# Side-chain changes in a minibinder against peroxynitrite isomerase

Target, peroxynitrite isomerase from Actinomycetota (possibly one domain): MAALHADVAGLAPLLGVWSGRGSGEYPTIEPFGYTEQISFAHVGKPFLAYRQTTTADDGRPLHAETGFLRVPSPGRAEWVLAHPNGLTEIEEGTLAVSGSVIELELSSTAVGRTTSAKVVTALSRSLRVAGDELTYTLRMAAVGQPMQHHLAATLHKTAEG

Starting binder, 63 residues: GEEERARLLFAAQRLERFLENILVFLQENGIDMEEAIELTPELLRAVNRYMKDEFGYDSPPIQ

Folding the sequences together gives this model.
Amino acid sequence: MAALHADVAGLAPLLGVWSGRGSGEYPTIEPFGYTEQISFAHVGKPFLAYRQTTTADDGRPLHAETGFLRVPSPGRAEWVLAHPNGLTEIEEGTLAVSGSVIELELSSTAVGRTTSAKVVTALSRSLRVAGDELTYTLRMAAVGQPMQHHLAATLHKTAEG
Amino acid sequence: GEEERARLLFAAQRLERFLENILVFLQENGIDMEEAIELTPELLRAVNRYMKDEFGYDSPPIQ
Repeated sequence: MAALHADVAGLAPLLGVWSGRGSGEYPTIEPFGYTEQISFAHVGKPFLAYRQTTTADDGRPLHAETGFLRVPSPGRAEWVLAHPNGLTEIEEGTLAVSGSVIELELSSTAVGRTTSAKVVTALSRSLRVAGDELTYTLRMAAVGQPMQHHLAATLHKTAEG
Repeated sequence: GEEERARLLFAAQRLERFLENILVFLQENGIDMEEAIELTPELLRAVNRYMKDEFGYDSPPIQ
């Protein structure tokens, strides 16, 4: 097992598998709940590999996403993401590390879309890890709606990285 | 049967996209059509509910 790269050492508390529950809402859909699993892993390079899946309350698969989280300089983070619904997302912003507490505050600098994908023009993400708890919120501007809240979740670590 | 249900879901998905395109069009062109901006999201919620209730189909923007 490779040693965690120094550039991402502050992200060590993210490593592992996280599971929990989230909720979604938006003006164009009915509110919904979901179960989520997230993992962060590394291979000793200056990035973490991110994987995510969700399922509906009745067990139907919902979403997946994958990407890479980078720390290009102290206090900054970059997250490059792909979604199976035809979107790519580049998030940039701040990383604060205090002891084992991590806070990410990111806004999209680019959102790519296939021709058939829904129109998503902007996303932002807030993520916090404290102890065995990971929480996040996601805001979105999509389908002609202004930037506003879309997703929130609370997850707990179920396996170490 | 199964073929008819597949056609109904496909039609609803096309209706959903049409309504989404209305909202995108209004936003992109700065058209301040107050009633359309207010009512079209309600129609989209209804179409989304229909698809979910009748077919188990979920269609959030990114979820």

The site combined strand residues of the target, including F32, H83 and M140, with surrounding loops. The binder's first helix lay against target residues 116–119 and 143–144, its second helix met the P27–I29 loop, and its C-terminal tail reached across the strands. All structures and binding outcomes were computed, not measured in the laboratory. Each candidate was built from, and compared with, the running best.

## 1. K52L

Binder K52, in the second helix, only grazed target F32 and R60. With leucine there, predicted binding was weaker, and the change was dropped. No reliable pose emerged, so the contacts could not explain the result.

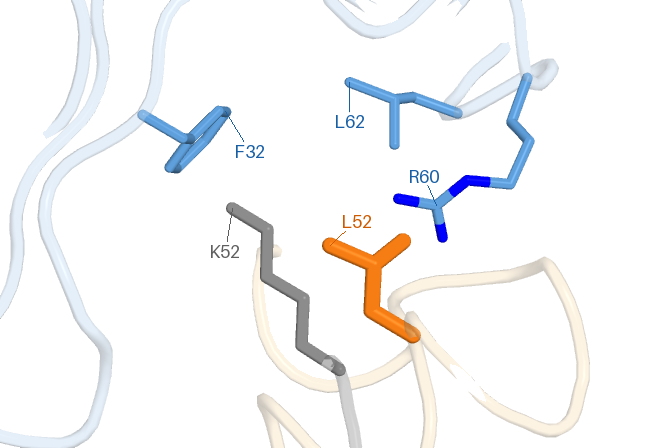
K52L near target F32, R60 and L62, with the old side chain gray, the new one orange and target residues blue. Dashes in these pictures mark polar contacts in a single prediction; only those that persist from model to model count as bonds in the text.

## 2. Q63G

The binder's last residue, Q63, rested on target F32 and H63. The glycine candidate was predicted to bind much more tightly and became the running best. G63 made only light contacts, while binder P61 gained target K118 and binder N48 shifted its hydrogen bond from the backbone of target T28 to that of E30. Removing the side chain may have let the tail settle more comfortably.

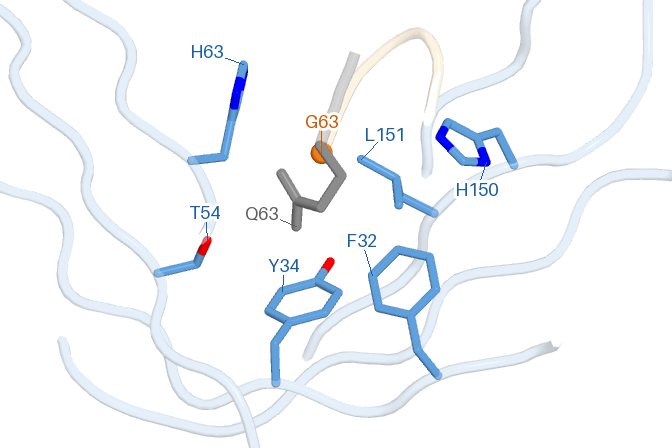
Q63G beside target F32, Y34, T54, H63, H150 and L151.

## 3. P41R and P60A

Binder P41 lay on target P27, and binder P60 on target F32. Together the changes were expected to help, and both were carried forward. R41 retained P27 and added a hydrogen bond to target Q145, while A60 still met F32. Arginine's reach or a less rigid tail could have accounted for the gain.

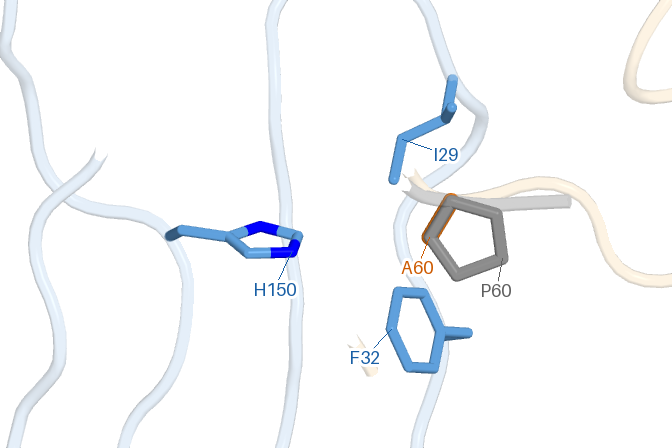
P60A with target I29, F32 and H150.

## 4. Q27D

Binder Q27, in the first helix, sat against target G144. Aspartate left predicted binding essentially unchanged and was not adopted. D27 made the same contact, suggesting that neither side-chain length nor charge mattered much here.

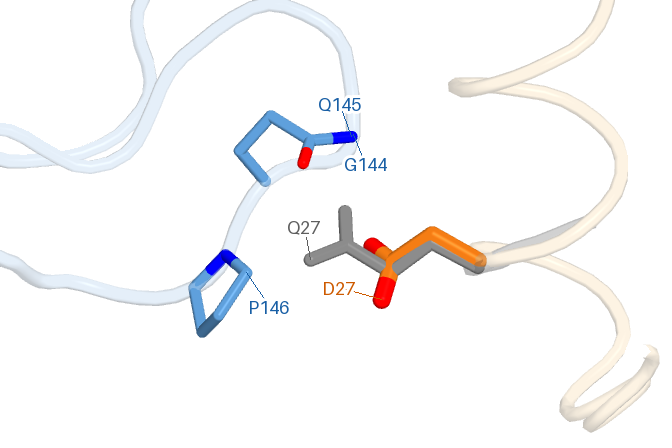
Q27D beside target G144, Q145 and P146.

## 5. N48Y, A60R and I62V

Binder N48 touched target I29 and hydrogen-bonded to the E30 backbone, and A60 met target F32. Binder I62 nestled against target H83, L87 and M140. The combined predicted effect was negative, and the running best stood.

Y48 kept contact with the loop but lost the hydrogen bond, and R60 of the binder added target I29. V62 retained M140 and a backbone bond to target H150 but no longer reached H83 or L87. A less well filled pocket and the missing hydrogen bond were both plausible costs.

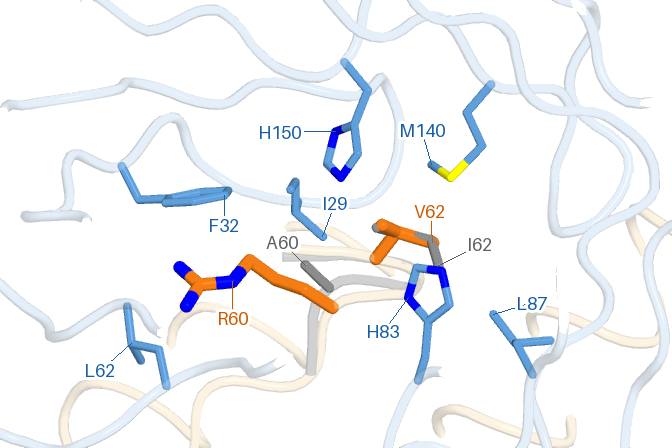
I62V and A60R among target I29, F32, H83, L87, M140 and H150.

## 6. L44Y, R49Q and D58P

Binder L44 leaned on target T28, while R49 and D58 formed salt bridges with target E30 and R60, respectively. This candidate was predicted to bind more weakly and was set aside. Y44 additionally reached target V143, but neither Q49 nor P58 could pair charges, and binder E20 also lost its bridge to target K118. The added packing apparently did not offset these losses.

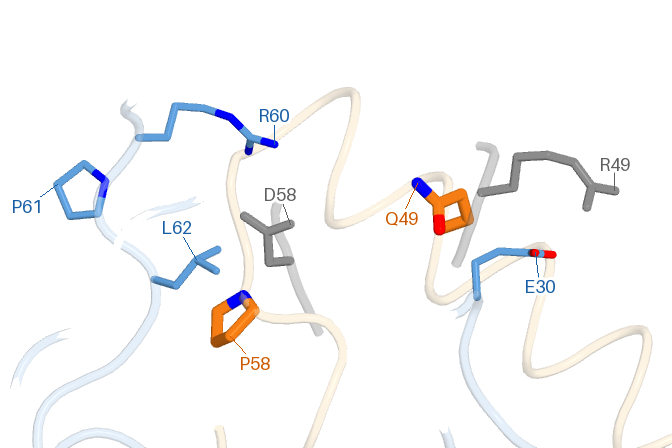
D58P and R49Q with target E30, R60, P61 and L62.

## 7. E16K and R41L

Binder E16 formed a salt bridge with target K118, and R41 contacted target P27 and Q145. The pair was expected to hurt and was not kept. K16 found no lasting partner, and binder E20 also came away from K118. L41 lay against target P27, T28 and Q145 without hydrogen bonding. Placing lysine near lysine was a likely liability, though its effect was not isolated.

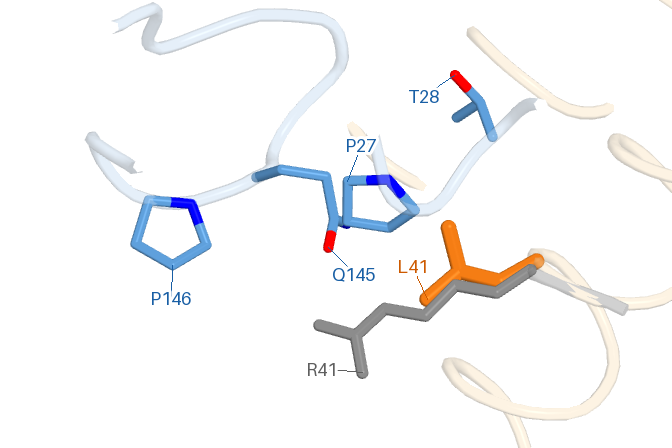
R41L against target P27, T28, Q145 and P146.

## 8. Q27A

Binder Q27 still rested on target G144. With alanine, predicted binding was about the same, so glutamine stayed. Even a methyl group preserved the contact, implying that the glutamine amide contributed little.

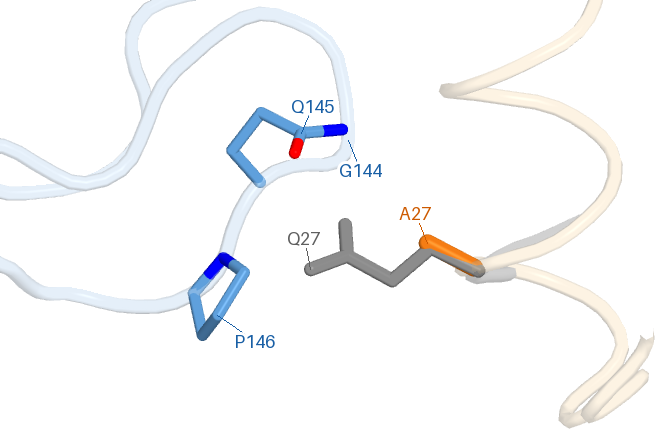
Q27A next to target G144, Q145 and P146.

## 9. V24I, A36L and L39A

Binder V24 sat on target V119 and V143, whereas A36 and L39, in the second helix, had no consistent target partners. Predicted binding was stronger, and all three changes entered the running best. I24 extended the contact to target G144, and binder R45 regained target P27. Isoleucine probably covered this nonpolar patch more fully, although L36 and A39, still away from the interface, might have adjusted the binder's own packing.

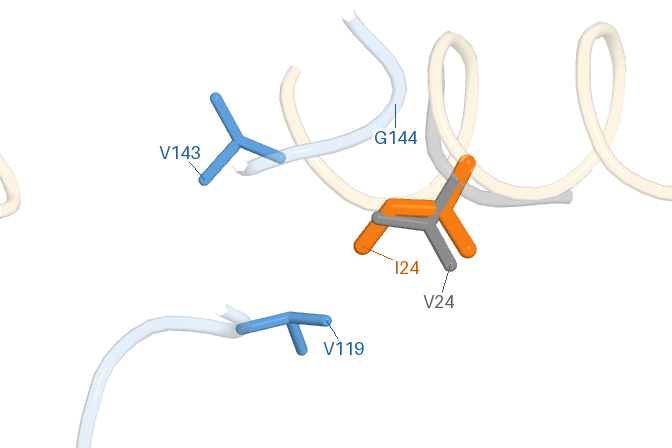
V24I against target V119, V143 and G144.

## 10. Q27N and L44A

Binder Q27 touched target G144, and L44 touched target T28. The predicted effect of shortening both was neutral, and neither change was retained. N27 and A44 kept the same partners, suggesting that these contacts required little bulk.

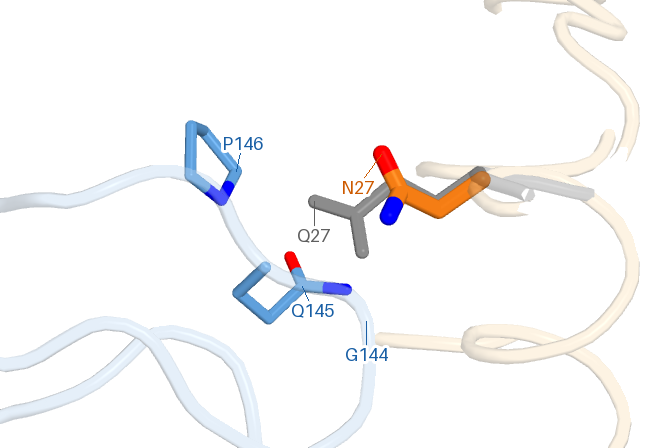
Q27N alongside target G144, Q145 and P146.

## 11. I24H

Binder I24 covered target V119, V143 and G144. Histidine was predicted to weaken binding, so isoleucine remained. H24 kept V119 and G144 but lost V143. A flat, polar ring probably fitted between the two valines less well than a branched hydrocarbon did.

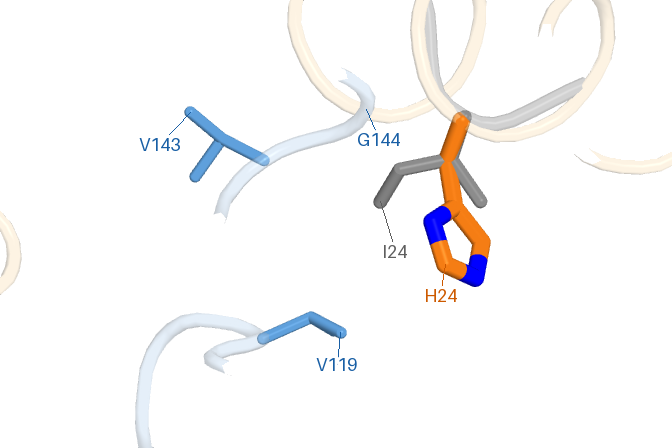
I24H at target V119, V143 and G144.

## 12. E20D and G63Q

Binder E20 lay along target K118 and V143 and paired with the lysine's charge, while G63 skimmed the strands near target F32. This candidate was predicted to bind more weakly and was discarded.

D20 preserved the salt bridge but no longer packed along K118. Q63 met target F32, Y34 and L151 and hydrogen-bonded to T54. Those new contacts did not secure a gain, consistent with the preference for glycine in candidate 2, although the shorter acid may also have cost something.

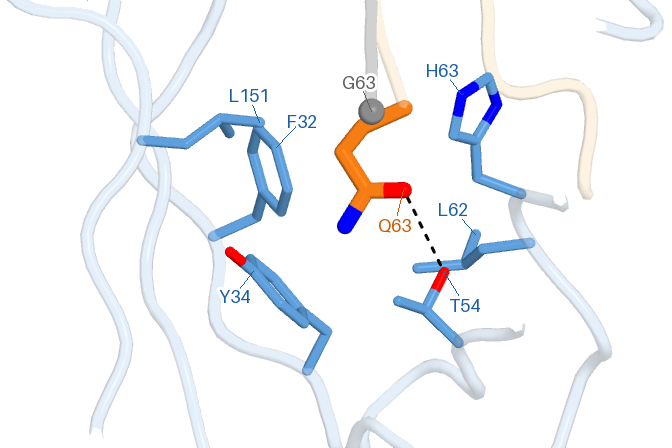
G63Q among target F32, Y34, T54, L62, H63 and L151.

## 13. E16Q, L23V and R41A

Binder E16 paired with target K118, L23 brushed target T28 and V143–Q145, and R41 linked target P27 and Q145. Predicted binding was much weaker, leaving the running best in place. V23 settled against target G144, but Q16 lost the salt bridge and A41 lost the hydrogen bond and most of its packing. Loosening both helices at once may have explained the size of the drop.

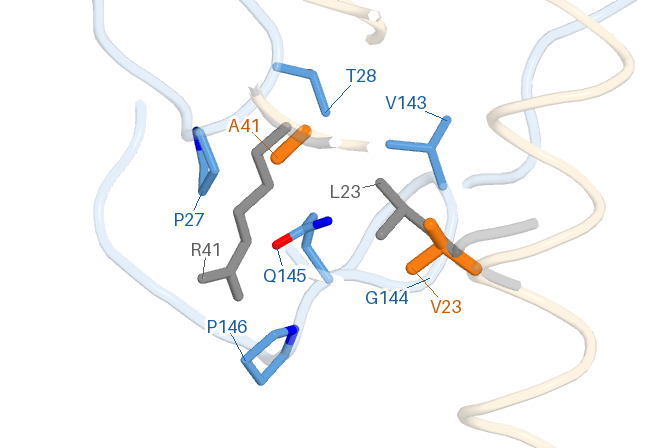
R41A and L23V with target P27, T28 and V143–P146.

## 14. Q27S and N48Q

Binder Q27 met target G144, and N48 engaged target I29 and the E30 backbone. The predicted effect was negative, and both changes were dropped. S27 kept its contact, while Q48 retained I29 but lost the hydrogen bond. Given the earlier tolerance at position 27, the likelier cause was that the longer amide at 48 no longer aligned with the backbone.

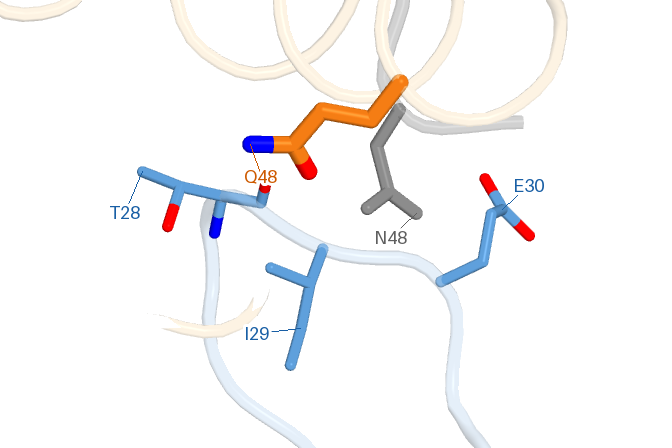
N48Q beside target T28, I29 and E30.

## 15. A11R, E16D and G63Q

Binder A11 had no regular target contact, E16 bridged to target K118, and G63 lightly touched the strands. The combination was expected to hurt considerably and was not adopted. R11 stayed off the interface, D16 maintained the bridge, and Q63 rested on target F32. Restored glutamine was again a suspect, but the contacts did not account for so large a decline.

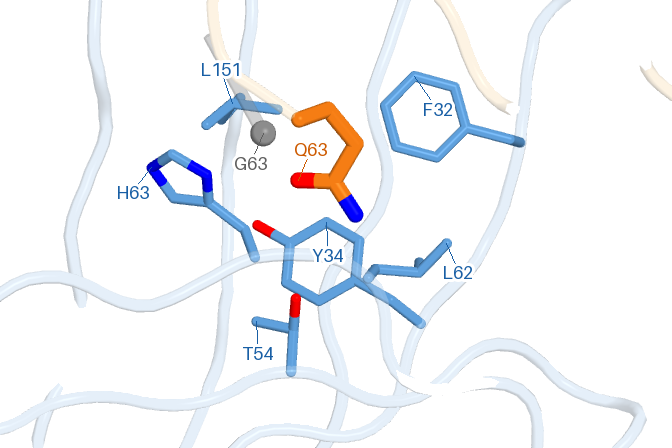
G63Q with target F32, Y34, T54, L62, H63 and L151.

## 16. R17Y, E20K and S59N

Binder R17 grazed target T115–A117, E20 paired with target K118, and S59 bonded to that lysine through the backbone. This candidate was predicted to bind far more weakly, and the running best was retained. N59 preserved the backbone bond, but Y17 had no persistent contact and K20 only brushed target V143. Charge reversal beside K118 was probably a major cost.

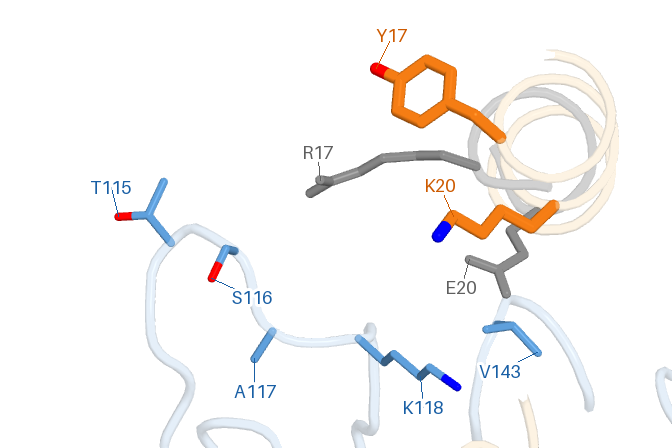
E20K and R17Y near target T115–K118 and V143.

## 17. E20Q

Binder E20 contacted target V143 and formed its salt bridge with K118. With glutamine, predicted binding was weaker, so glutamate stayed. Q20 held V143 but lost K118. Because the two side chains are similar in size, this single change pointed to the negative charge as the useful feature.

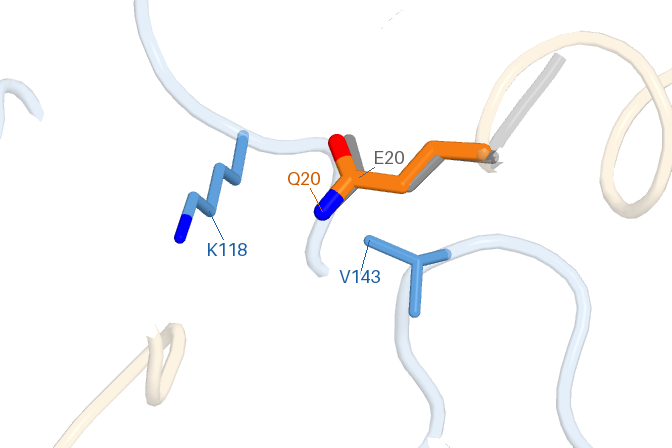
E20Q beside target K118 and V143.

## 18. E16P, R17F and Q27V

Binder E16 bridged to target K118, R17 skirted target T115–A117, and Q27 met target G144. The predicted effect was strongly negative, and none of the changes was kept. V27 still touched G144, but P16 and F17 had no stable partners, and binder S59 lost its backbone bond to K118. Besides removing a charge, proline may have distorted the first helix.

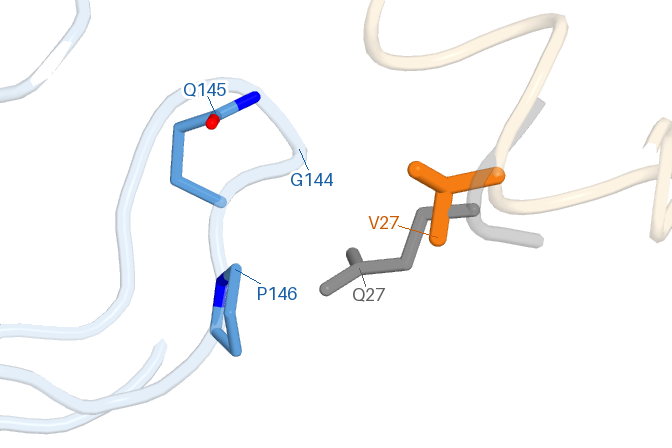
Q27V at target G144, Q145 and P146.

## The final design and the target's preferences

Candidate 9 was the best overall. It carried V24I, A36L, L39A, P41R, P60A and Q63G, had a confidently modelled interface, and was predicted to bind much more tightly than the starting design.

Final binder: GEEERARLLFAAQRLERFLENILIFLQENGIDMEELIEATRELLRAVNRYMKDEFGYDSAPIG

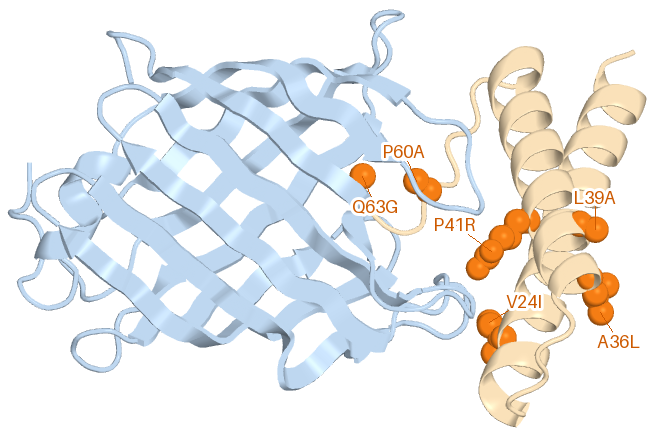
The final complex, with the target pale blue, the binder pale orange and side chains that differ from the start as orange spheres.

On the first helix, the predictions favored glutamates at binder positions 16 and 20 flanking target K118, with the direct evidence strongest for E20. Position 24 suited a branched nonpolar residue such as isoleucine against target V119 and V143, while position 27 tolerated several side chains.

On the second helix, the favored design used R41 to reach target Q145, R45 to grip the P27–I29 loop and N48 to bond to the E30 backbone. The support for R41 and N48 came from combined changes, and R45 was never varied.

In the tail, binder P61 and I62 filled the surface around target M140, supported by backbone hydrogen bonds, and isoleucine reached farther than valine. The clearest predicted gain came from ending the chain in glycine. The predictions argued against glutamine at that terminus, neutral or positive replacements for the acids facing target K118, histidine at binder position 24 and leucine at 52.